# Mutating a nanobody against a Dinoroseobacter protein

The target was a putative divalent-cation tolerance protein from Dinoroseobacter.

Target sequence: MTEALAPETPLHLSVTCPDVETAKLLGRRALSARLVACANVLPGVSSLYWWQGTLCEDAEVLLSFKTLERHRTALAALIAQGHPYELPAITWIPVAMSDDLVAWITAETEG

Starting nanobody, numbered sequentially along the chain: QVQLVESGGGLVQPGRSLRLSCAASGYSISNSEAAWYRQAPGKQRELVASIRSSGTIYYADSVKGRFTISRDNGKNTVYLQMNSLKPEDTAVYYCNVGRRSYWGQGTQVTVSS

In silico complex, binder last:
């Protein structure tokens, strides 16, 4: 049997967006689907990246979610499907959380 | 060298329509998303609409139902049909392609009674 990550593992999942309104729209969709307990929108991100040999800089907005591993695949798919970029930079990391916070996240994502 | 040329802006009365065009050269618009952004004086540039290589389309809530993005890969051109224009749509509109790397110089849209 293939070993899976523990489904209750708390995660931060994040993606950069072109502006605050896009981040809020995607955040509301993820919350409405009960895939996350909260969405944080952080404006003022300077993104530096290489494109065709040029170092580019652009202003972006960071959208971050608190969720659990069992929701990760569905959340990533929902964000990718609705994101305006061709290849949105969706990433996630496992995190330690207090028991009370995990309980809250679990309760809000049971729908 | 990549160039994007926007056209089709102007001064119109509320409720009227405009069609913006963005002709690209030196870059195939089918390689990644093509998008229209706008910037009003004193405000941050905001995404209006995006069309991905698959044809999947995104619209900002403020324009959904009124604006239509499309592209013609044979003409290497991206369009924005803007119906039911409102004073709040007044801005410089910018075409963007290439994973946000290439921008046009913008075309002014002014909606005023």
């Amino acid at each position: 049997m293939t070993e899976a990550l523990a489904p209750e593992t708390p995660l931060h999942l994040s993606v950069t967006c072109p502006d605050v309104e896009t981040a809020k729209l995607l955040g509301r969709r993820a919350l409405s689907a009960r895939l996350v307990a909260c969405a944080n929108v952080l404006p003022g991100v300077s993104s530096l990246y290489w494109w065709q040999g040029t170092l580019c800089e652009d202003a972006e907005v960071l959208l971050s979610f608190k969720t659990l591993e069992r929701h990760r695949t569905a959340l990533a798919a929902l964000i990718a499907q609705g994101h305006p970029y061709e290849l949105p930079a969706i990433t996630w990391i496992p995190v330690a959380m207090s028991d009370d916070l995990v309980a809250w996240i679990t309760a809000e994502t049971e729908g | 060298q990549v160039q994007l040329v926007e056209s089709g802006g102007g001064l119109v009365q509320p409720g009227r329509s405009l069609r913006l065009s963005c002709a690209a050269s030196g870059y195939s618009i089918s390689n990644s998303e093509a998008a229209w952004y706008r910037q009003a004086p004193g405000k941050q540039r905001e995404l209006v609409a995006s069309i991905r290589s698959s044809g999947t389309i995104y619209y900002a809530d403020s324009v959904k139902g009124r604006f239509t993005i499309s592209r013609d890969n044979g003409k290497n051109t991206v369009y924005l049909q803007m119906n039911s224009l409102k004073p709040e749509d007044t801005a410089v509109y910018y075409c963007n392609v290439g994973r946000r790397s290439y921008w046009g110089q913008g075309t002014q849209v002014t909606v005023s009674s």

All structures and binding effects were computed rather than measured.

## CDR1 and the aromatic contacts

The first design, glutamate 33 to isoleucine with tyrosine 102 to phenylalanine, was evaluated for binding, and the prediction was strongly unfavorable. Binder Glu33 had lain against target Tyr85 and Glu86, hydrogen-bonding to the latter's backbone, while binder Tyr102 bonded to target Trp51 and Gln52. Both mutations removed polar groups, which may explain why no reliable pose emerged.

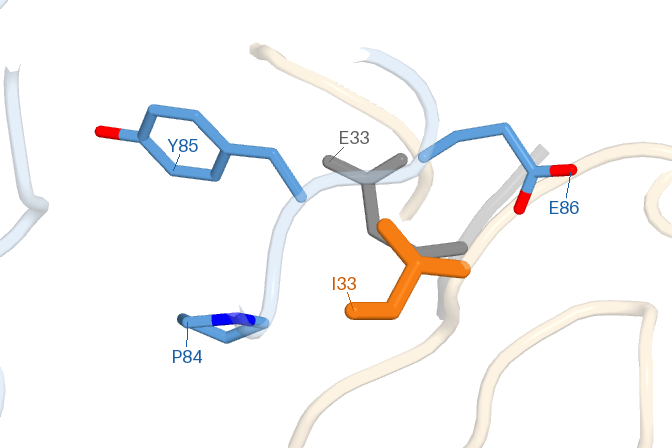
Glutamate 33 to isoleucine near target Pro84, Tyr85 and Glu86, with the old side chain gray, the new orange and the target blue. Dashes in these pictures mark polar contacts in a single prediction; a bond that most other predictions lack is treated as absent in the text.

Against the starting design, tyrosine 27 to isoleucine with glutamate 33 to asparagine lost heavily on predicted affinity. Binder Tyr27 had only grazed target Trp51 and Gln52. Asparagine removed a negative charge near target Glu86, yet the nanobody could not be placed confidently, so relieving that repulsion was apparently not enough.

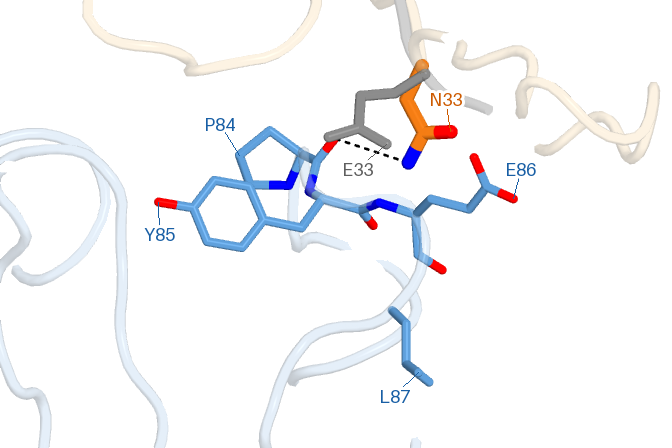
Glutamate 33 to asparagine beside target Pro84 through Leu87.

With tyrosine 27 to aspartate and tyrosine 102 to alanine, the complex was expected to form far less readily. Neither new residue kept hold of the target, suggesting that its Trp51 needed aromatic neighbors. The pose shifted: binder Arg99 gained a salt bridge to target Glu60, but binder Arg100 lost its links to target Asp58 and Ala59.

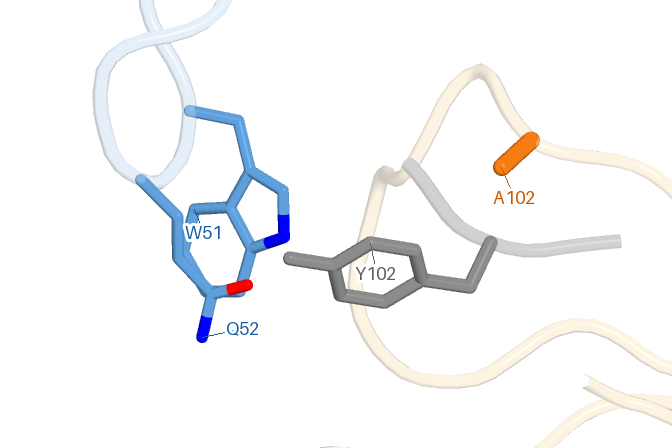
Tyrosine 102 to alanine beside target Trp51 and Gln52.

For tyrosine 58 to phenylalanine with serine 101 to histidine, the computed call was better, and both were carried forward. Binder Phe58 gave up a hydrogen bond to target Thr22 but still rested on target Thr22, Leu25 and Pro84. Binder His101 lost serine's bond to target Trp51 and packed against both that ring and target Cys56, while binder Tyr27 also settled onto Trp51. Broader packing may have outweighed the lost bonds, though neither mutation was isolated.

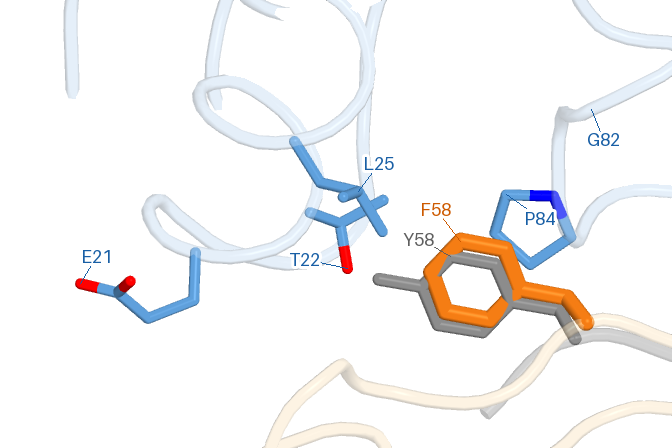
Tyrosine 58 to phenylalanine among target Thr22, Leu25 and Pro84.

With serine 32 to histidine and arginine 99 to methionine, modelled binding deteriorated sharply relative to the best design so far. Binder Ser32 had merely brushed target Glu86, whereas binder Arg99 lay on target Trp51 and bonded through its backbone to target Tyr49. The arginine seemed the likelier loss, but there was no dependable pose to inspect.

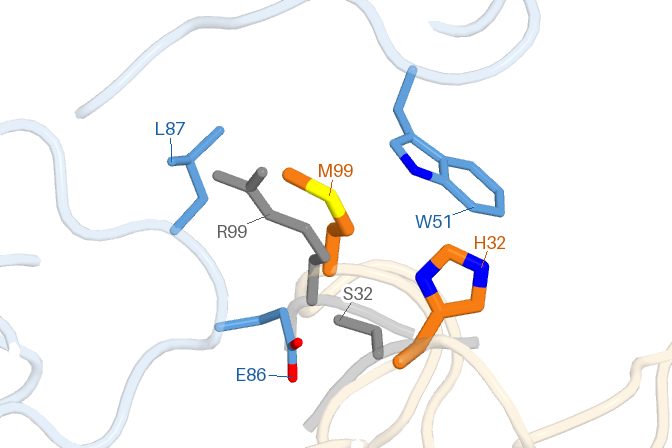
Arginine 99 to methionine and serine 32 to histidine, with target Trp51, Glu86 and Leu87.

In the design combining tyrosine 27 to asparagine and glycine 98 to isoleucine, predicted recognition was poorer. Binder Ile98 reached target Trp51 and Gln52, but binder Asn27 lost contact with the tryptophan. The added aliphatic bulk may have been a poor substitute for the ring.

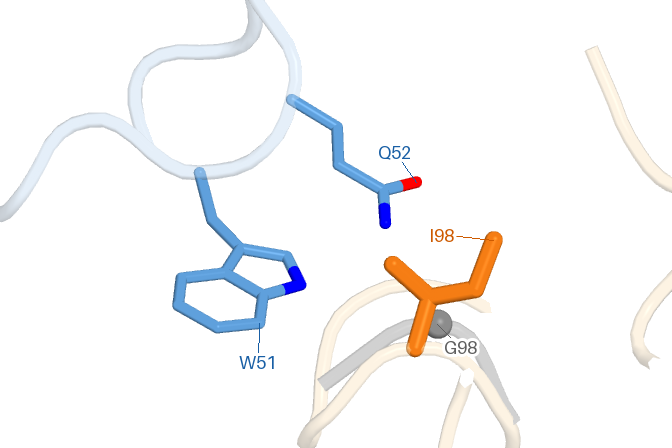
Glycine 98 to isoleucine beside target Trp51 and Gln52.

## Around the target's Glu86 loop and Tyr49 strand

Glutamate 33 to threonine with arginine 99 to valine was assessed next, and the predicted effect was very unfavorable. The old residues had touched target Tyr85 and Glu86, and target Tyr49 and Trp51, respectively. Short, branched replacements may have fitted poorly, but no convincing complex was found.

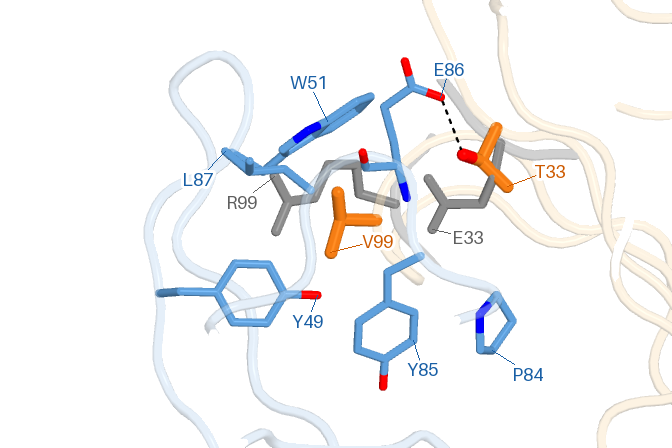
Glutamate 33 to threonine and arginine 99 to valine, with target Tyr49, Trp51, Tyr85 and Glu86.

Against the best design so far, arginine 52 to tyrosine with serine 53 to aspartate lost badly on computed affinity. Binder Arg52 had hydrogen-bonded to the target backbone at Ala80, Gln81, His83 and Tyr85, where a helix runs into a loop, and binder Ser53 to target Glu86. Tyrosine probably could not reproduce that network, and aspartate would face a like charge. The pose became uncertain.

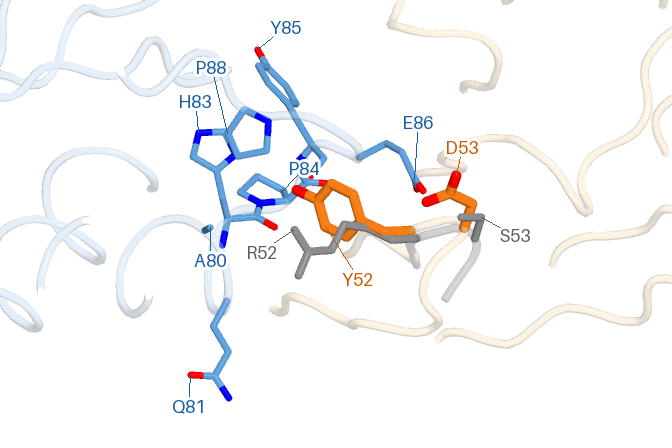
Arginine 52 to tyrosine and serine 53 to aspartate, laid onto the earlier pose near target Ala80, His83 and Glu86.

After glutamate 33 to arginine and histidine 101 to serine, the complex was predicted to form much less readily. Binder Arg33 touched target Glu86 and bonded to it through its own backbone, but made no salt bridge and lost the packing on target Tyr85. Binder Ser101 only skimmed target Trp51 and Cys56, where histidine had packed.

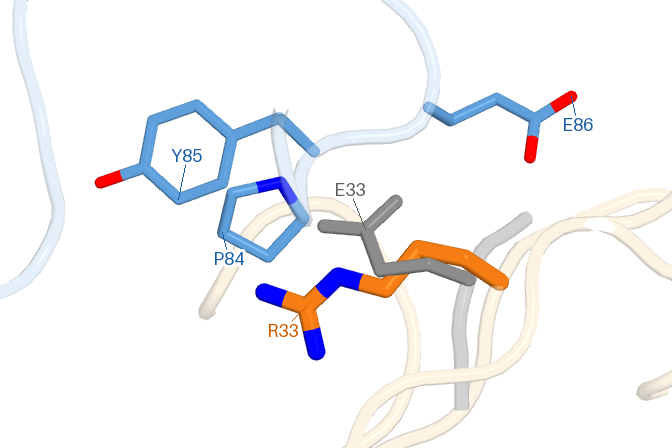
Glutamate 33 to arginine beside target Pro84, Tyr85 and Glu86.

For arginine 99 to histidine with tyrosine 102 to lysine, the computed call was far worse. Binder His99 kept the backbone bond to target Tyr49 but moved from target Trp51 to Tyr85. Binder Lys102 found no stable partner, and binder His101 also left the tryptophan. Uncovering that large ring was plausibly the cost.

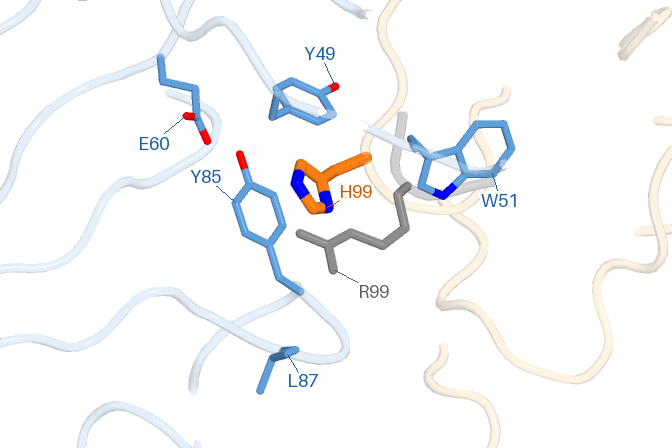
Arginine 99 to histidine among target Tyr49, Trp51 and Tyr85.

With glutamate 33 to serine and arginine 52 to lysine, predicted binding improved, and both were kept. Binder Ser33 preserved the packing on target Tyr85 and Glu86 without the like charge, bonding to the backbone of target Pro84 and, through its own backbone, to Glu86. Binder Lys52 still reached the target backbone at Ala80, His83 and Tyr85. Binder Thr56 and Ile57 engaged target Gln81, while the framework released target Pro18 and Asp19. Together, the smaller side chains may have let CDR2 sit closer.

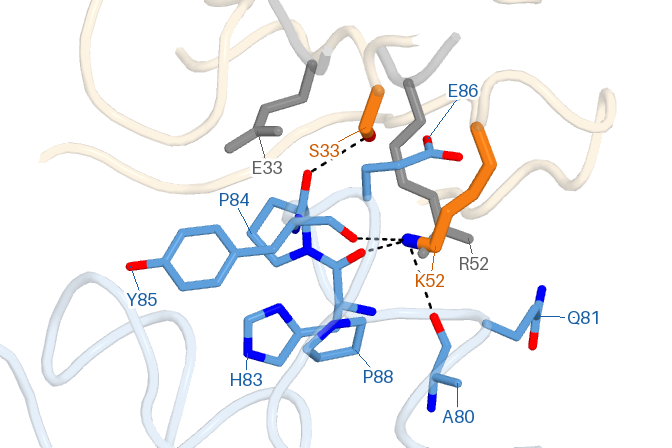
Arginine 52 to lysine and glutamate 33 to serine, with target Ala80, Gln81 and His83 through Glu86.

## CDR3 and the target's helical face

In the design carrying serine 54 to aspartate and histidine 101 to threonine, modelled recognition was far poorer. Binder position 54 had no consistent contact before or after. Binder His101 had bonded to target Tyr49 and lain against target Tyr49, Trp51 and Cys56. Threonine kept none of this, making it the likelier cause.

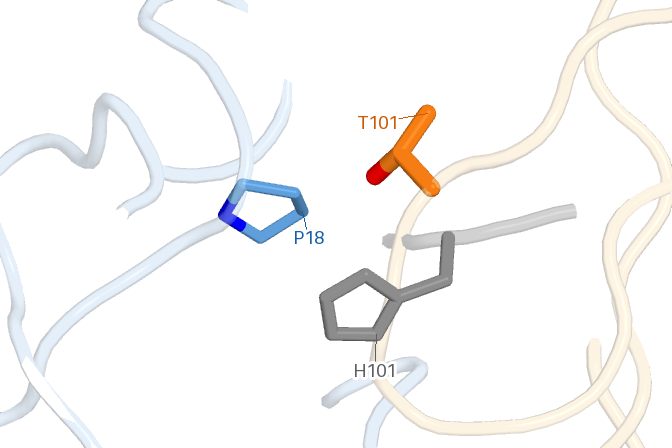
Histidine 101 to threonine, with the old binder laid onto the new pose and target Pro18 drawn.

Phenylalanine 58 to serine with glycine 98 to isoleucine was evaluated, and the prediction was unfavorable. Binder Phe58 had by now covered target Leu25, Arg29 and Gly82, whereas serine reached only the glycine. Binder Ile98 added packing on target Trp51, apparently too little to offset this and a broken salt bridge between binder Arg100 and target Asp58.

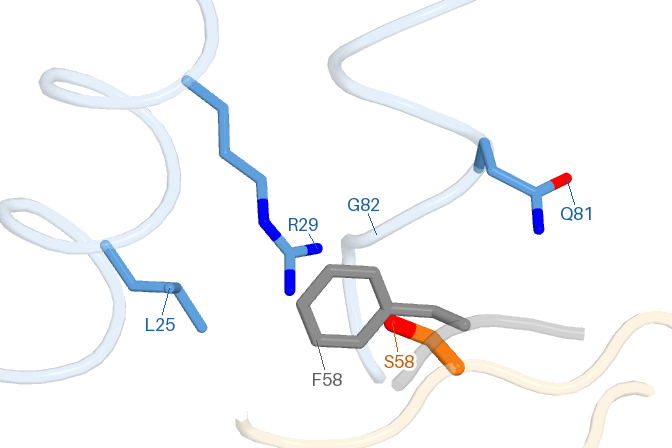
Phenylalanine 58 to serine beside target Leu25, Arg29 and Gly82.

Against the best design so far, lysine 52 to leucine with arginine 99 to tryptophan lost greatly on predicted affinity. Leucine could not donate lysine's side-chain hydrogen bonds, and tryptophan could not replace the salt bridge that binder Arg99 had acquired with target Glu60. Either loss might explain the absence of a trustworthy pose.

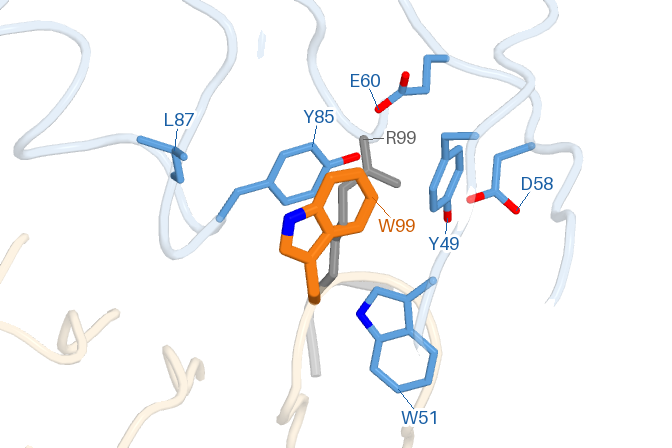
Arginine 99 to tryptophan, laid onto the earlier pose near target Tyr49, Glu60 and Tyr85.

Given asparagine 31 to aspartate and histidine 101 to threonine, the complex was expected to form less readily. Binder residue 31 stayed at the fringe of target Glu86. Binder Thr101 again abandoned target Tyr49, Trp51 and Cys56, and binder Arg100 let go of target Pro18, suggesting that histidine also helped position its neighbor.

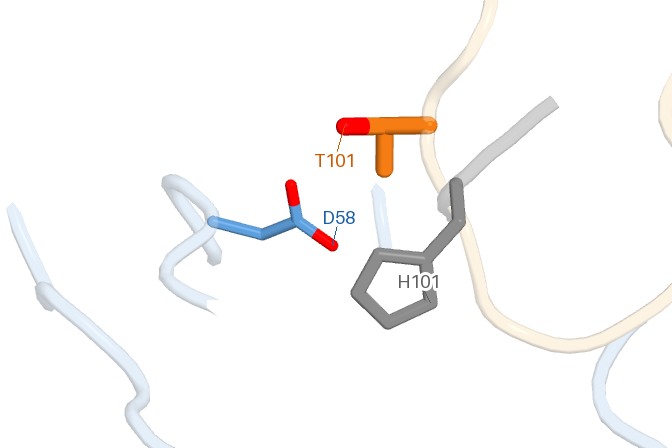
Histidine 101 to threonine, with the old binder laid onto the new pose and target Asp58 drawn.

For serine 32 to histidine with arginine 100 to aspartate, the computed call was no real difference, and neither was kept. Binder residue 32 remained marginal. Binder Asp100 forfeited arginine's bonds to the target backbone at Pro18 and Ala59, and faced target Asp58 with a like charge instead of a salt bridge. The contacts did not explain this tolerance.

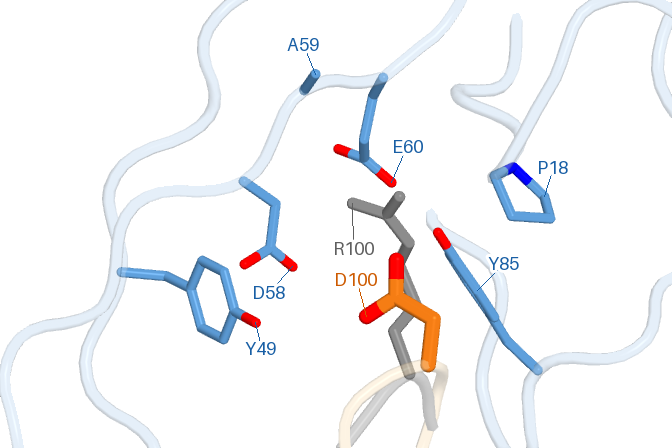
Arginine 100 to aspartate near target Pro18, Asp58 and Ala59.

With asparagine 31 to aspartate and arginine 100 to glutamine, predicted binding improved, and both were carried forward. Binder Asp31 hardly met target Glu86. Binder Gln100 lost the salt bridge but kept the packing on target Pro18, Asp58 and Tyr85 and the bond to the backbone of target Ala59, adding one to Tyr85. Hydrogen-bond fit may have mattered more here than charge, though the credit could not be divided.

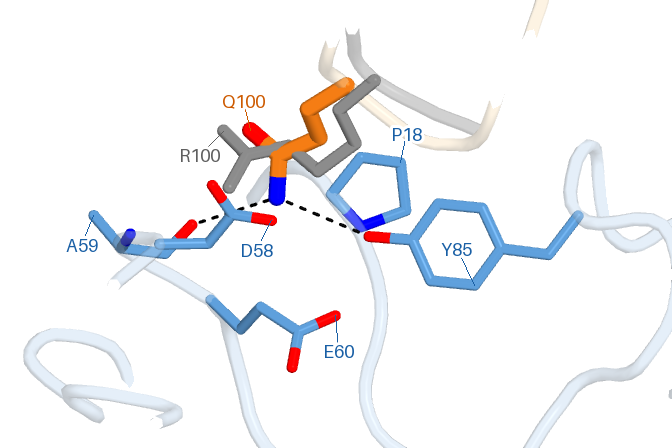
Arginine 100 to glutamine among target Pro18, Asp58, Ala59 and Tyr85.

In the design with serine 33 to isoleucine and phenylalanine 58 to tyrosine, predicted recognition was far poorer, and no credible pose remained. Isoleucine could not supply serine's bond to target Pro84, while tyrosine added a hydroxyl to the ring lying on target Leu25 and Arg29. The starting nanobody had accommodated that tyrosine, so isoleucine was the stronger suspect.

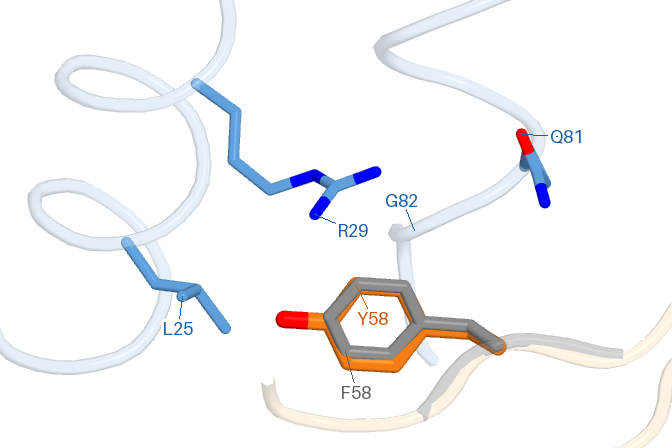
Phenylalanine 58 to tyrosine, laid onto the earlier pose near target Leu25, Arg29, Gln81 and Gly82.

## The whole interface

The best design overall carried Asp31, Ser33, Lys52, Phe58, Gln100 and His101. Its interface was modelled confidently, and it was predicted to bind far better than the start.

Final sequence: QVQLVESGGGLVQPGRSLRLSCAASGYSISDSSAAWYRQAPGKQRELVASIKSSGTIFYADSVKGRFTISRDNGKNTVYLQMNSLKPEDTAVYYCNVGRQHYWGQGTQVTVSS

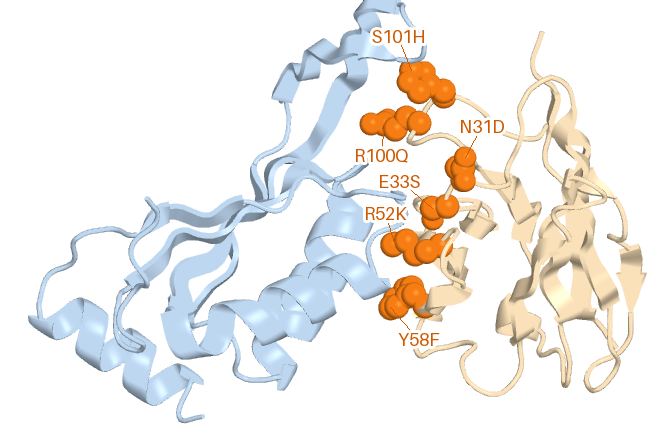
The final complex, with the target pale blue, the binder pale orange and the mutated side chains as orange spheres.

Along the target's Ala80 to Glu86 stretch, the predictions favored hydrogen bonding from a small serine at binder position 33, a lysine at 52 and the retained serine at 53. Over target Leu25 and Arg29, they favored phenylalanine at binder position 58. Around target Tyr49 and Trp51, they preferred the rings of binder Tyr27, His101 and Tyr102, with binder Arg99 reaching target Glu60. Neutral glutamine suited binder position 100, despite the nearby target Asp58.

The predictions disfavored designs with branched residues, asparagine or arginine at binder position 33, designs lacking the positive charge at 52 or the arginine at 99, and designs that stripped rings from around target Trp51. Because mutations always came in pairs, each single-position preference remained an inference.